The target is a short-chain dehydrogenase/reductase (SDR) from Chloroflexota. Its site takes in the stretch from A15 to Q20, the nearby H38, R39 and R42, the loop from G90 to G95, A149 through Y154, and the loops and short helix from G185 to D198. The structures and binding effects here are all computed, not measured, so they could be mistaken.

Target sequence: MLNLADQVVVVTGAAGNLGQAVVELFLEAGCRVVALDHRQGRLDAIFPQADDKLHFFEGVDSADREAMLAVAREIISAVGPVDVLVNTVGGFTMGQRVDEITSDTWEHMMNLNVHAFLNAAAAFVPGMVSAGSGKIVTIGAGAALKGGARVGAYSAAKSALLRLTESLAAELKTSHIQVNCVLPGTIDTPQNRQAMPDANFERWVKPEQVAHAILFLSSSAADAITGAAIPVPGG

The starting binder is an 82-residue minibinder with three helices: MSEELQELLELYEALLMMASTFFGLIYGGDPELEEEFLEEFRAARRAFERLAALGDDASEEDLEEAREAFERMIAAFNQLDY

Here is the predicted structure of the unmutated complex.
Amino acid sequence: MLNLADQVVVVTGAAGNLGQAVVELFLEAGCRVVALDHRQGRLDAIFPQADDKLHFFEGVDSADREAMLAVAREIISAVGPVDVLVNTVGGFTMGQRVDEITSDTWEHMMNLNVHAFLNAAAAFVPGMVSAGSGKIVTIGAGAALKGGARVGAYSAAKSALLRLTESLAAELKTSHIQVNCVLPGTIDTPQNRQAMPDANFERWVKPEQVAHAILFLSSSAADAITGAAIPVPGG
Amino acid sequence: MSEELQELLELYEALLMMASTFFGLIYGGDPELEEEFLEEFRAARRAFERLAALGDDASEEDLEEAREAFERMIAAFNQLDY
């Protein structure tokens, strides 16, 4: 049912915990995976074994449009047309009330959560339109649905990402491209366990469970789903 | 409840959101910086938990301790490369 064999999948933020789980699952599914991360040397450390289906593009700042356009041309030349874009790049901030949000904080949240997506879309959507097919998945958060004290800049950026997901989905329907967003709950990682050792870890969502939702949304089984914001909260 | 205590408890709620949404993103950085951040996060969480338990009984020293722990945690967070 979920046949993604030989599809070309670009994963942004691939060195992060969710990004790693996505890369691993899509490789298991038989995909050719292109891992992007702005950091140098991180992908080699995380994925030390050579894999002819795994391609690294490091040192690429998702907030830099010209860099993203250049790397997209390089990916298409080296690997092939891109079938799936999984955009996991994002960031977090807290502490300022809305009336105290500085321009630096605002721009930082917009760069990591919004401009990174816009640049990835600019880089990869044209090829999908030419092909007449494609899948795009973004990573939202519950904060996109409702603001909270001291997280207004983050919440606004994630809310903007949801609106942009919906708009792009509507624009790409006639091109047979689907655009959807997943909203993870607390992800069960070693860092989260160390940070909150008294929490009920069974209520948290595992990285592989979020990756499975992303895999489904990237498959032909999800051809009728577009513009959706899909919670993956755990239990 | 004093205005300062209320502000610090708002920061505590935001700190819990940091754990629930952000730590899935951190990996593969400088292990010493990541460990330093986690130590500061736990220290700030403990200071805020103590404030929440004390409520209106919190002293000015309790409030200052939590603020300083929060500021150290934020400084460590800002050094992360993710």

The first design is A14->M/Y27->F/L38->R/R45->Q. In the starting binder, A14 touches target M94, Y27 lies against target N17, L38 rests on target Q191, Q194 and A195, and R45 hydrogen-bonds to that alanine's backbone. After these mutations, the predicted affinity is much lower. The complex can't be placed reliably, so there are no new contacts to inspect. The starting binder remains the current lead.

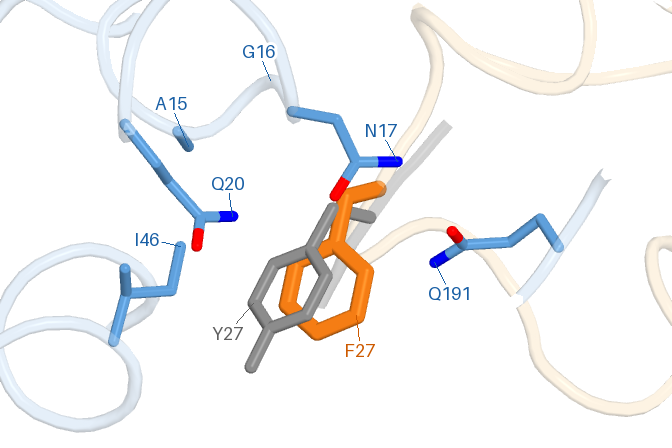
Y27->F near target G16, N17 and Q20, with the old side chain gray, the new one orange and target residues blue. These views use one predicted model apiece and draw its polar contacts as dashes; the discussion ignores those that don't recur across predictions.

Next comes T21->D/I26->L/Y27->N/L38->I. Binder T21 only grazes target F92 and Y154, and I26 grazes target N17, while Y27 and L38 sit as above. So, this variant versus the current lead: it is predicted to bind tighter. D21 hydrogen-bonds to target Y154, L26 pairs its backbone with target N17, N27 lies on target G16 and N17 and hydrogen-bonds to Q20, and I38 keeps the leucine's partners. The new polar contacts probably help, though no single mutation can take the credit. All four are carried forward.

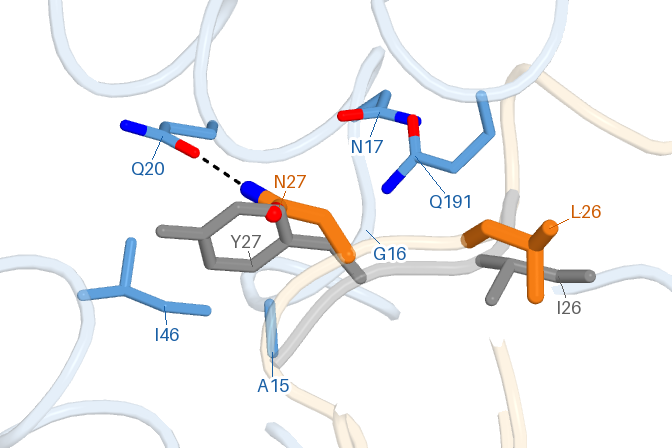
Y27->N and I26->L beside target G16, N17, Q20 and Q191.

D21->N/L26->P/E34->R changes three hydrogen-bonding residues, whose respective target partners are Y154, N17 and Q191. Predicted affinity for this variant goes down sharply, and no dependable binding geometry emerges. Proline has no backbone NH and could distort the binder's loop, but the two charge changes are suspects too.

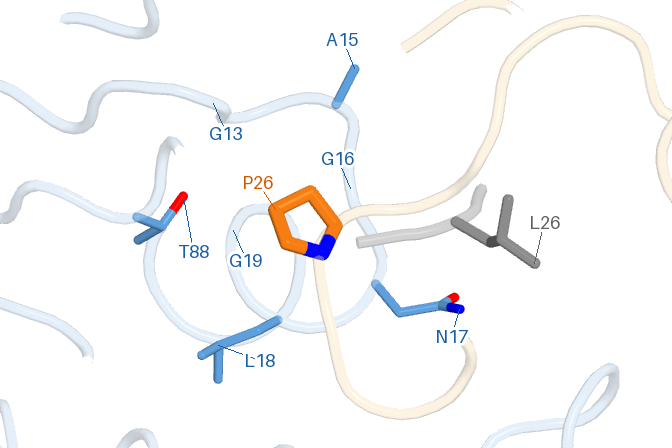
L26->P, overlaid on the earlier pose, near target G16, N17 and L18.

Let's talk about D21->R/L25->F/I38->G/F41->K. Binder D21 bonds to target Y154, L25 touches target G90, and I38 and F41 both cover target A195. The combination is predicted to hurt binding badly, leaving the binder's position uncertain. My guess is that it crowds the site at 21 and 25 while stripping nonpolar surface from the binder's second helix.

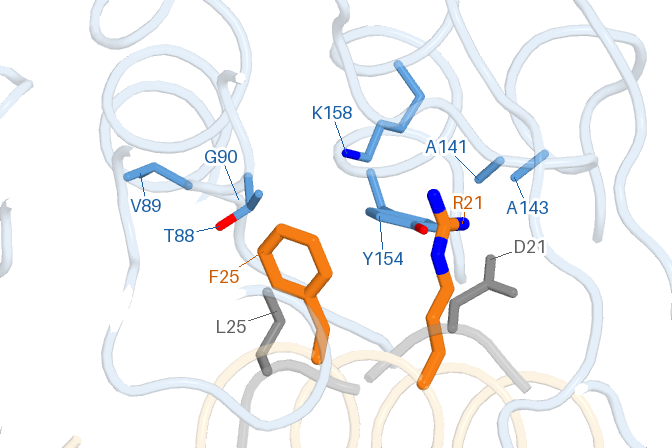
D21->R and L25->F, overlaid on the earlier pose, near target G90, Y154 and K158.

In D21->V/F22->V/F23->H, the old D21 and F22 both touch target F92, and F23 lies across target Q191, N192 and A195. After these mutations, the modelled affinity is lower. Both valines still reach target F92, but V21 cannot hydrogen-bond to target Y154. H23 gains a hydrogen bond to target N192 and gives up A195, a trade that apparently doesn't cover the losses.

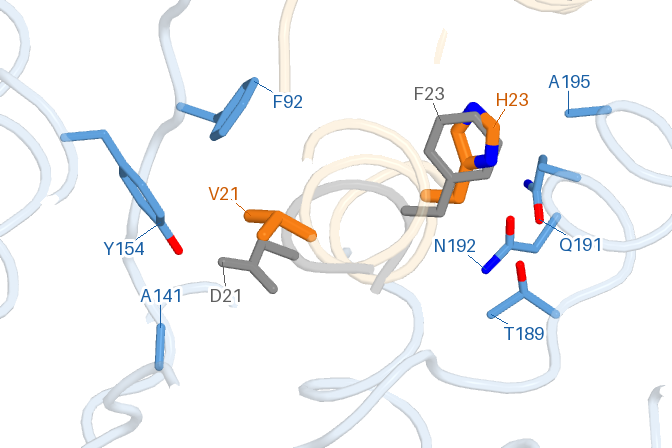
F23->H and D21->V among target F92, Y154, N192 and A195.

E7->D/L15->M/D21->I/F23->H revisits positions 21 and 23, and also changes E7, which forms a salt bridge with target R150, and L15, which touches target M94. So, against the current lead, this variant is expected to bind much more weakly. D7 keeps the bridge and adds another to target R97, and M15 still meets M94. However, I21 has no hydrogen bond to target Y154, and H23 hardly reaches the target. I suspect those two positions, since the other two keep their partners.

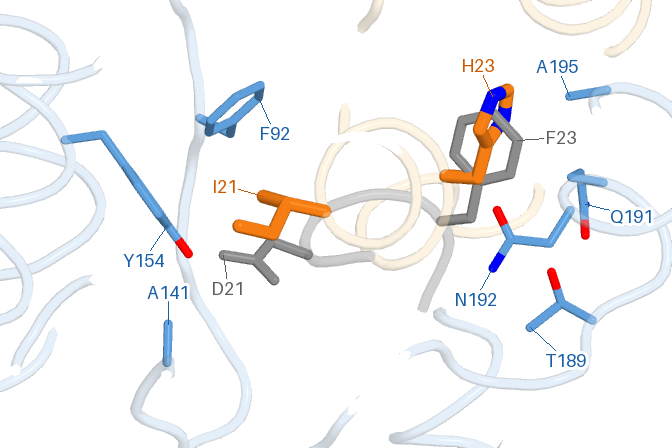
F23->H and D21->I near target Y154, T189 and N192.

F77->V/D81->E/Y82->M alters the binder's C-terminal end. F77 sits on target F92, D81 hydrogen-bonds to target H38 and R39, and Y82 lies against target G91 and L112 while bonding to the F92 backbone. Predicted affinity drops steeply. V77 falls almost out of reach of target F92, E81 moves to target L112, and M82 to target V89 and G90. The distant bridge from binder E7 to target R150 also goes, suggesting that this end helps seat the whole binder.

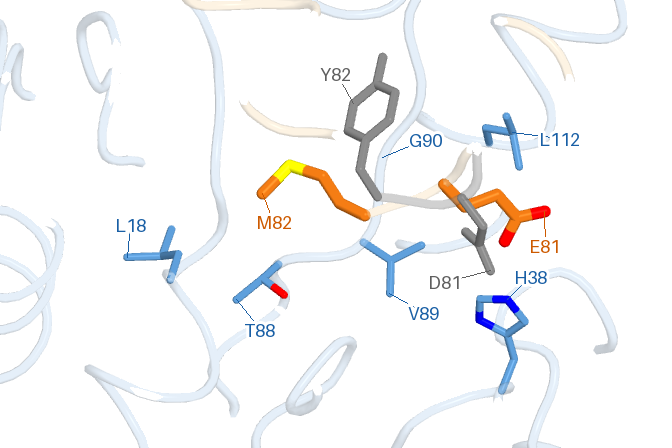
Y82->M and D81->E, with the old binder overlaid on the new pose, near target H38, G90 and L112.

Now take D21->T/N27->Y/I38->F/Y82->F. The old residues' target partners include Y154 for D21, G16, N17 and Q20 for N27, Q191, Q194 and A195 for I38, and G91, F92 and L112 for Y82. The set is predicted to hurt binding considerably. F38 keeps its partners, but T21, Y27 and F82 lose the hydrogen bonds to target Y154, Q20 and F92, respectively. The binder's backbone pairing around target N17 also rearranges, perhaps to accommodate the tyrosine.

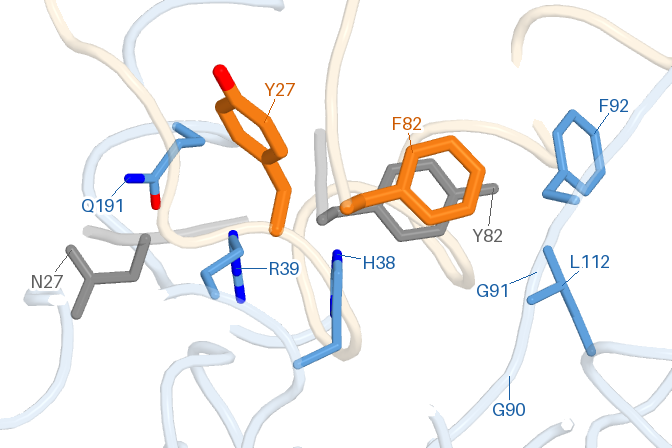
Y82->F and N27->Y with target R39, G91, F92 and L112.

N27->Y/M73->F/Y82->M replaces the same N27 and Y82, along with M73, which just brushes target M94. After these mutations, the computed affinity is lower. F73 makes no closer contact, M82 holds only a backbone hydrogen bond to target H38, and Y27 leans on target Q191 while the loop pairing shifts again. Either the loop or the tail could be responsible.

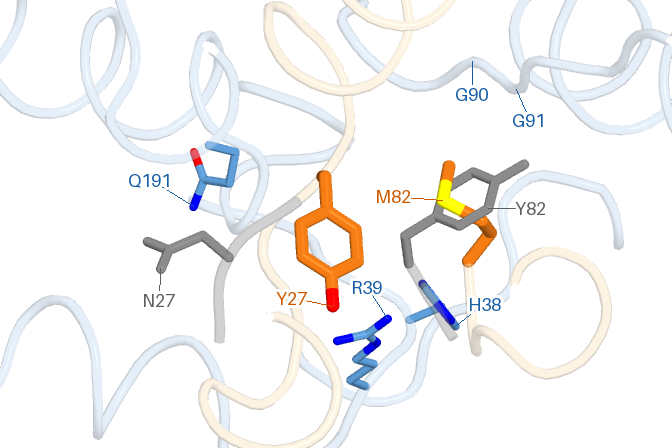
N27->Y and Y82->M, with the old binder overlaid on the new pose, near target H38, G91 and Q191.

With E7->Y/M18->L/E34->T/R45->Y, the contacts in play are binder E7's bridge to target R150, M18's packing on target F92 and M94, E34's bond to target Q191 and R45's bridge to target D198. So, variant versus current lead: they are predicted to bind about the same. L18 keeps the methionine's partners and Y45 rests on target M196, but those polar links vanish, as does binder E10's bridge to target R150. They may be worth little in competition with water, or new packing elsewhere may compensate. The lead is unchanged.

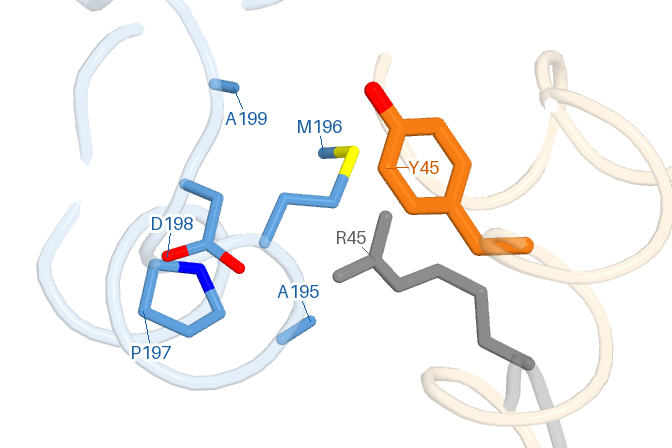
R45->Y beside target A195, M196 and D198.

A14->G removes the binder methyl group that touches target M94. Predicted affinity stays about the same. G14 makes only glancing contact, while binder L11 picks up target M94, which may offset the loss. A14 is kept.

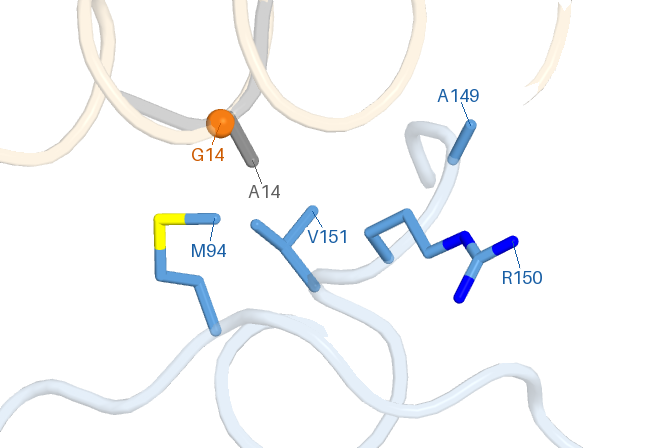
A14->G near target M94, R150 and V151.

Let's look at S20->R, where the binder's serine barely reaches target G185, T186 and I187. It is predicted to help binding. R20 packs against target G185 and T186, and binder A19 gains contact with target M196. No salt bridge appears, so the long side chain probably helps by filling space. This mutation acts alone and joins the current lead.

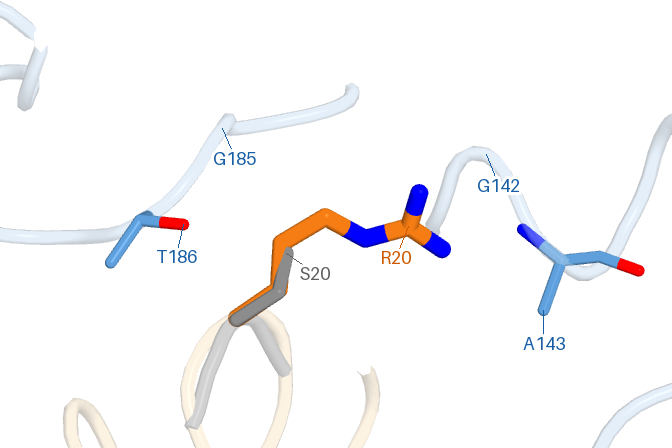
S20->R next to target G185 and T186.

R20->S/F23->I/G28->S/I38->V reverses that mutation and changes F23 and I38, both on the target's Q191 to A195 helix, plus G28, whose backbone bonds to target R42. After these mutations, the predicted affinity is about the same. I23 keeps the phenylalanine's packing partners, V38 loses target Q191, and both serines make little contact. Binder L25 now meets target L18 and I187, and N27 bonds to target R42, possibly making up for the missing arginine. The lead stays as it is.

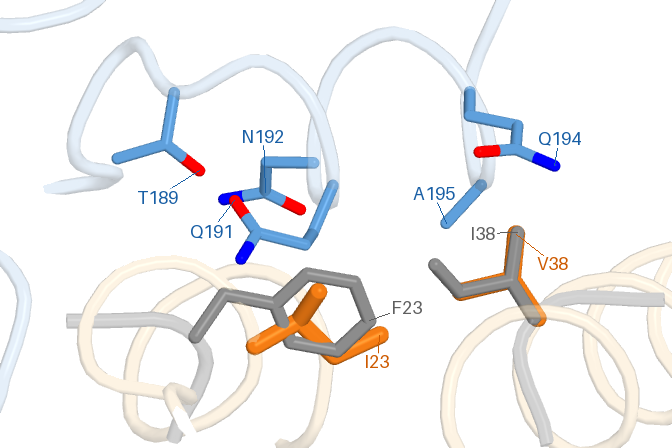
F23->I and I38->V against target Q191, N192, Q194 and A195.

M17->V/F23->I/G28->A changes the same F23 and G28, together with binder M17, which touches target F92, V151 and Y154. So, compared with the current lead, the variant is modelled to bind tighter. V17 keeps target F92 and V151, I23 covers Q191, N192 and A195, and A28 is nearly clear of the target. Binder L25 gains backbone pairing with target N17 and packing on L18, although R20 loses its contacts. Smaller side chains at 17 and 23 may let the helix settle better, but nothing isolates the cause. This becomes the current lead.

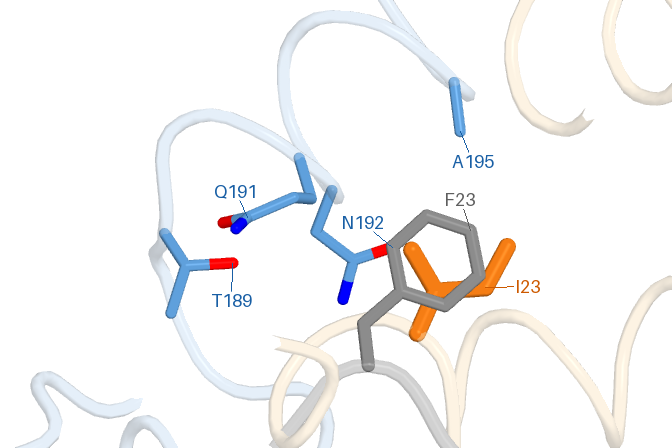
F23->I beside target Q191, N192 and A195.

In L25->Q/L26->I/N27->A, the old L25 packs on target L18 and I187, L26 makes backbone bonds to target N17 and Q191, and N27 hydrogen-bonds to target A15, R39 and R42. Predicted affinity is essentially unchanged. Q25 and I26 keep their backbone bonds to target N17, and A27 still touches target G16 and bonds to R39 through its backbone. This turn seems to depend more on its main chain than on these particular side chains. The mutations are not kept.

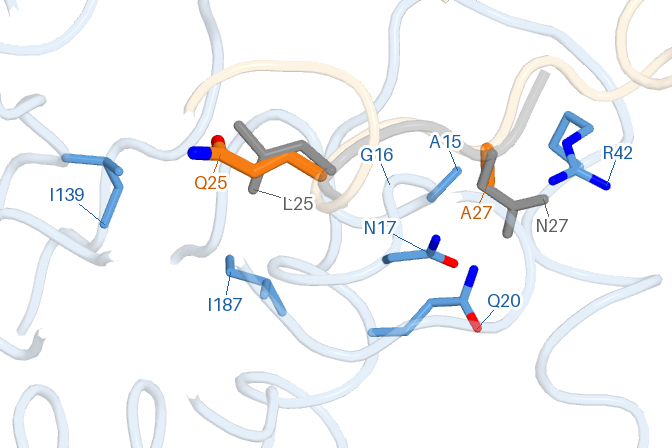
N27->A and L25->Q near target G16, N17, R42 and I187.

Consider N27->Y alone, replacing the binder asparagine that sits on target G16 among those hydrogen bonds. It is predicted to hurt binding severely. Y27 keeps only the G16 contact, the binder shifts, and its E7 comes away from target R150. Since alanine was tolerated here, albeit alongside other mutations, the ring's bulk is a likelier problem than the loss of the amide.

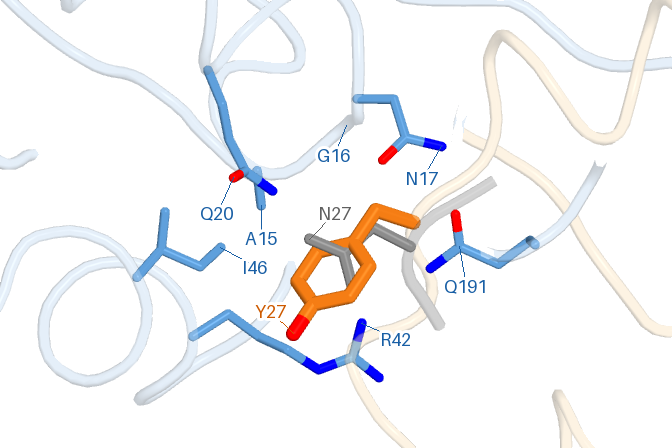
N27->Y among target A15, G16, N17 and R42.

E10->A/E34->K/R42->E/F70->I changes binder E10, bridged to target R150, E34, bonded to target Q191, R42, bonded to the target's Q194 backbone, and F70, resting on target M94. After these mutations, the expected affinity is far lower, and no credible complex forms in the prediction. Glutamate cannot replace arginine as a hydrogen-bond donor to a backbone carbonyl, but with two charge reversals and a smaller hydrophobic residue together, the cause stays open.

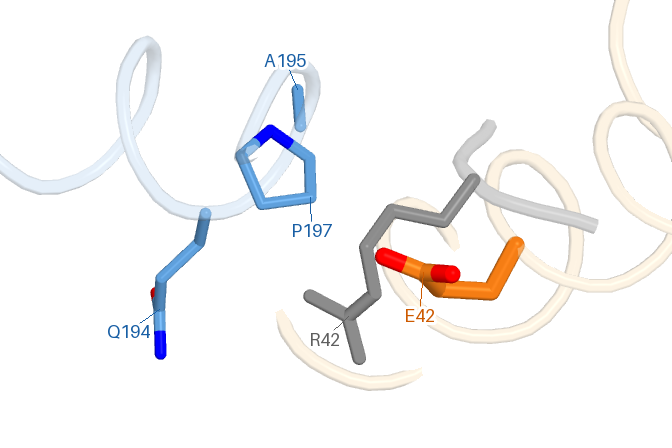
Binder R42->E near target Q194, A195 and P197.

The best design overall is the one reached with M17->V/F23->I/G28->A, which also carries S20->R/T21->D/I26->L/Y27->N/L38->I. It has a confidently modelled interface and is predicted to bind far better than the start.

Its sequence: MSEELQELLELYEALLVMARDFIGLLNAGDPELEEEFIEEFRAARRAFERLAALGDDASEEDLEEAREAFERMIAAFNQLDY

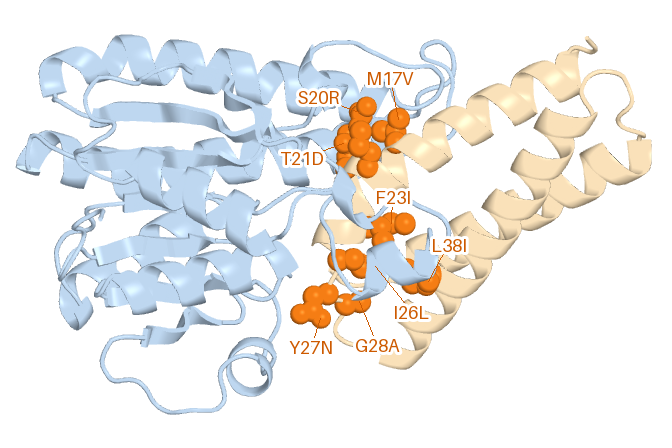
The final complex, with the target pale blue, the binder pale orange and side chains that differ from the start as orange spheres.

The predictions favor nonpolar cover for two target patches. Binder V17, M18, F22, F70 and F77 surround target F92 and M94, while I23, I38 and F41 lie on the helix around target A195. Between them, aspartate at binder position 21 hydrogen-bonds to target Y154. Every replacement of it fares worse, though always alongside other mutations. Arginine at 20 helps on its own, but its contacts do not persist in the best design.

At binder positions 25 to 27, the predictions favor a backbone that can bond to target N17, with a small residue such as asparagine or alanine at 27. They also favor keeping D81 and Y82 against target H38, R39, G91 and L112, whereas the salt bridges to target R150 look negotiable. The clearest thing to avoid is an aromatic ring at binder position 27. Proline at 26, small or charged replacements at 38 and 41, and charge reversals at 34 and 42 also look risky, on the weaker evidence of combined mutations.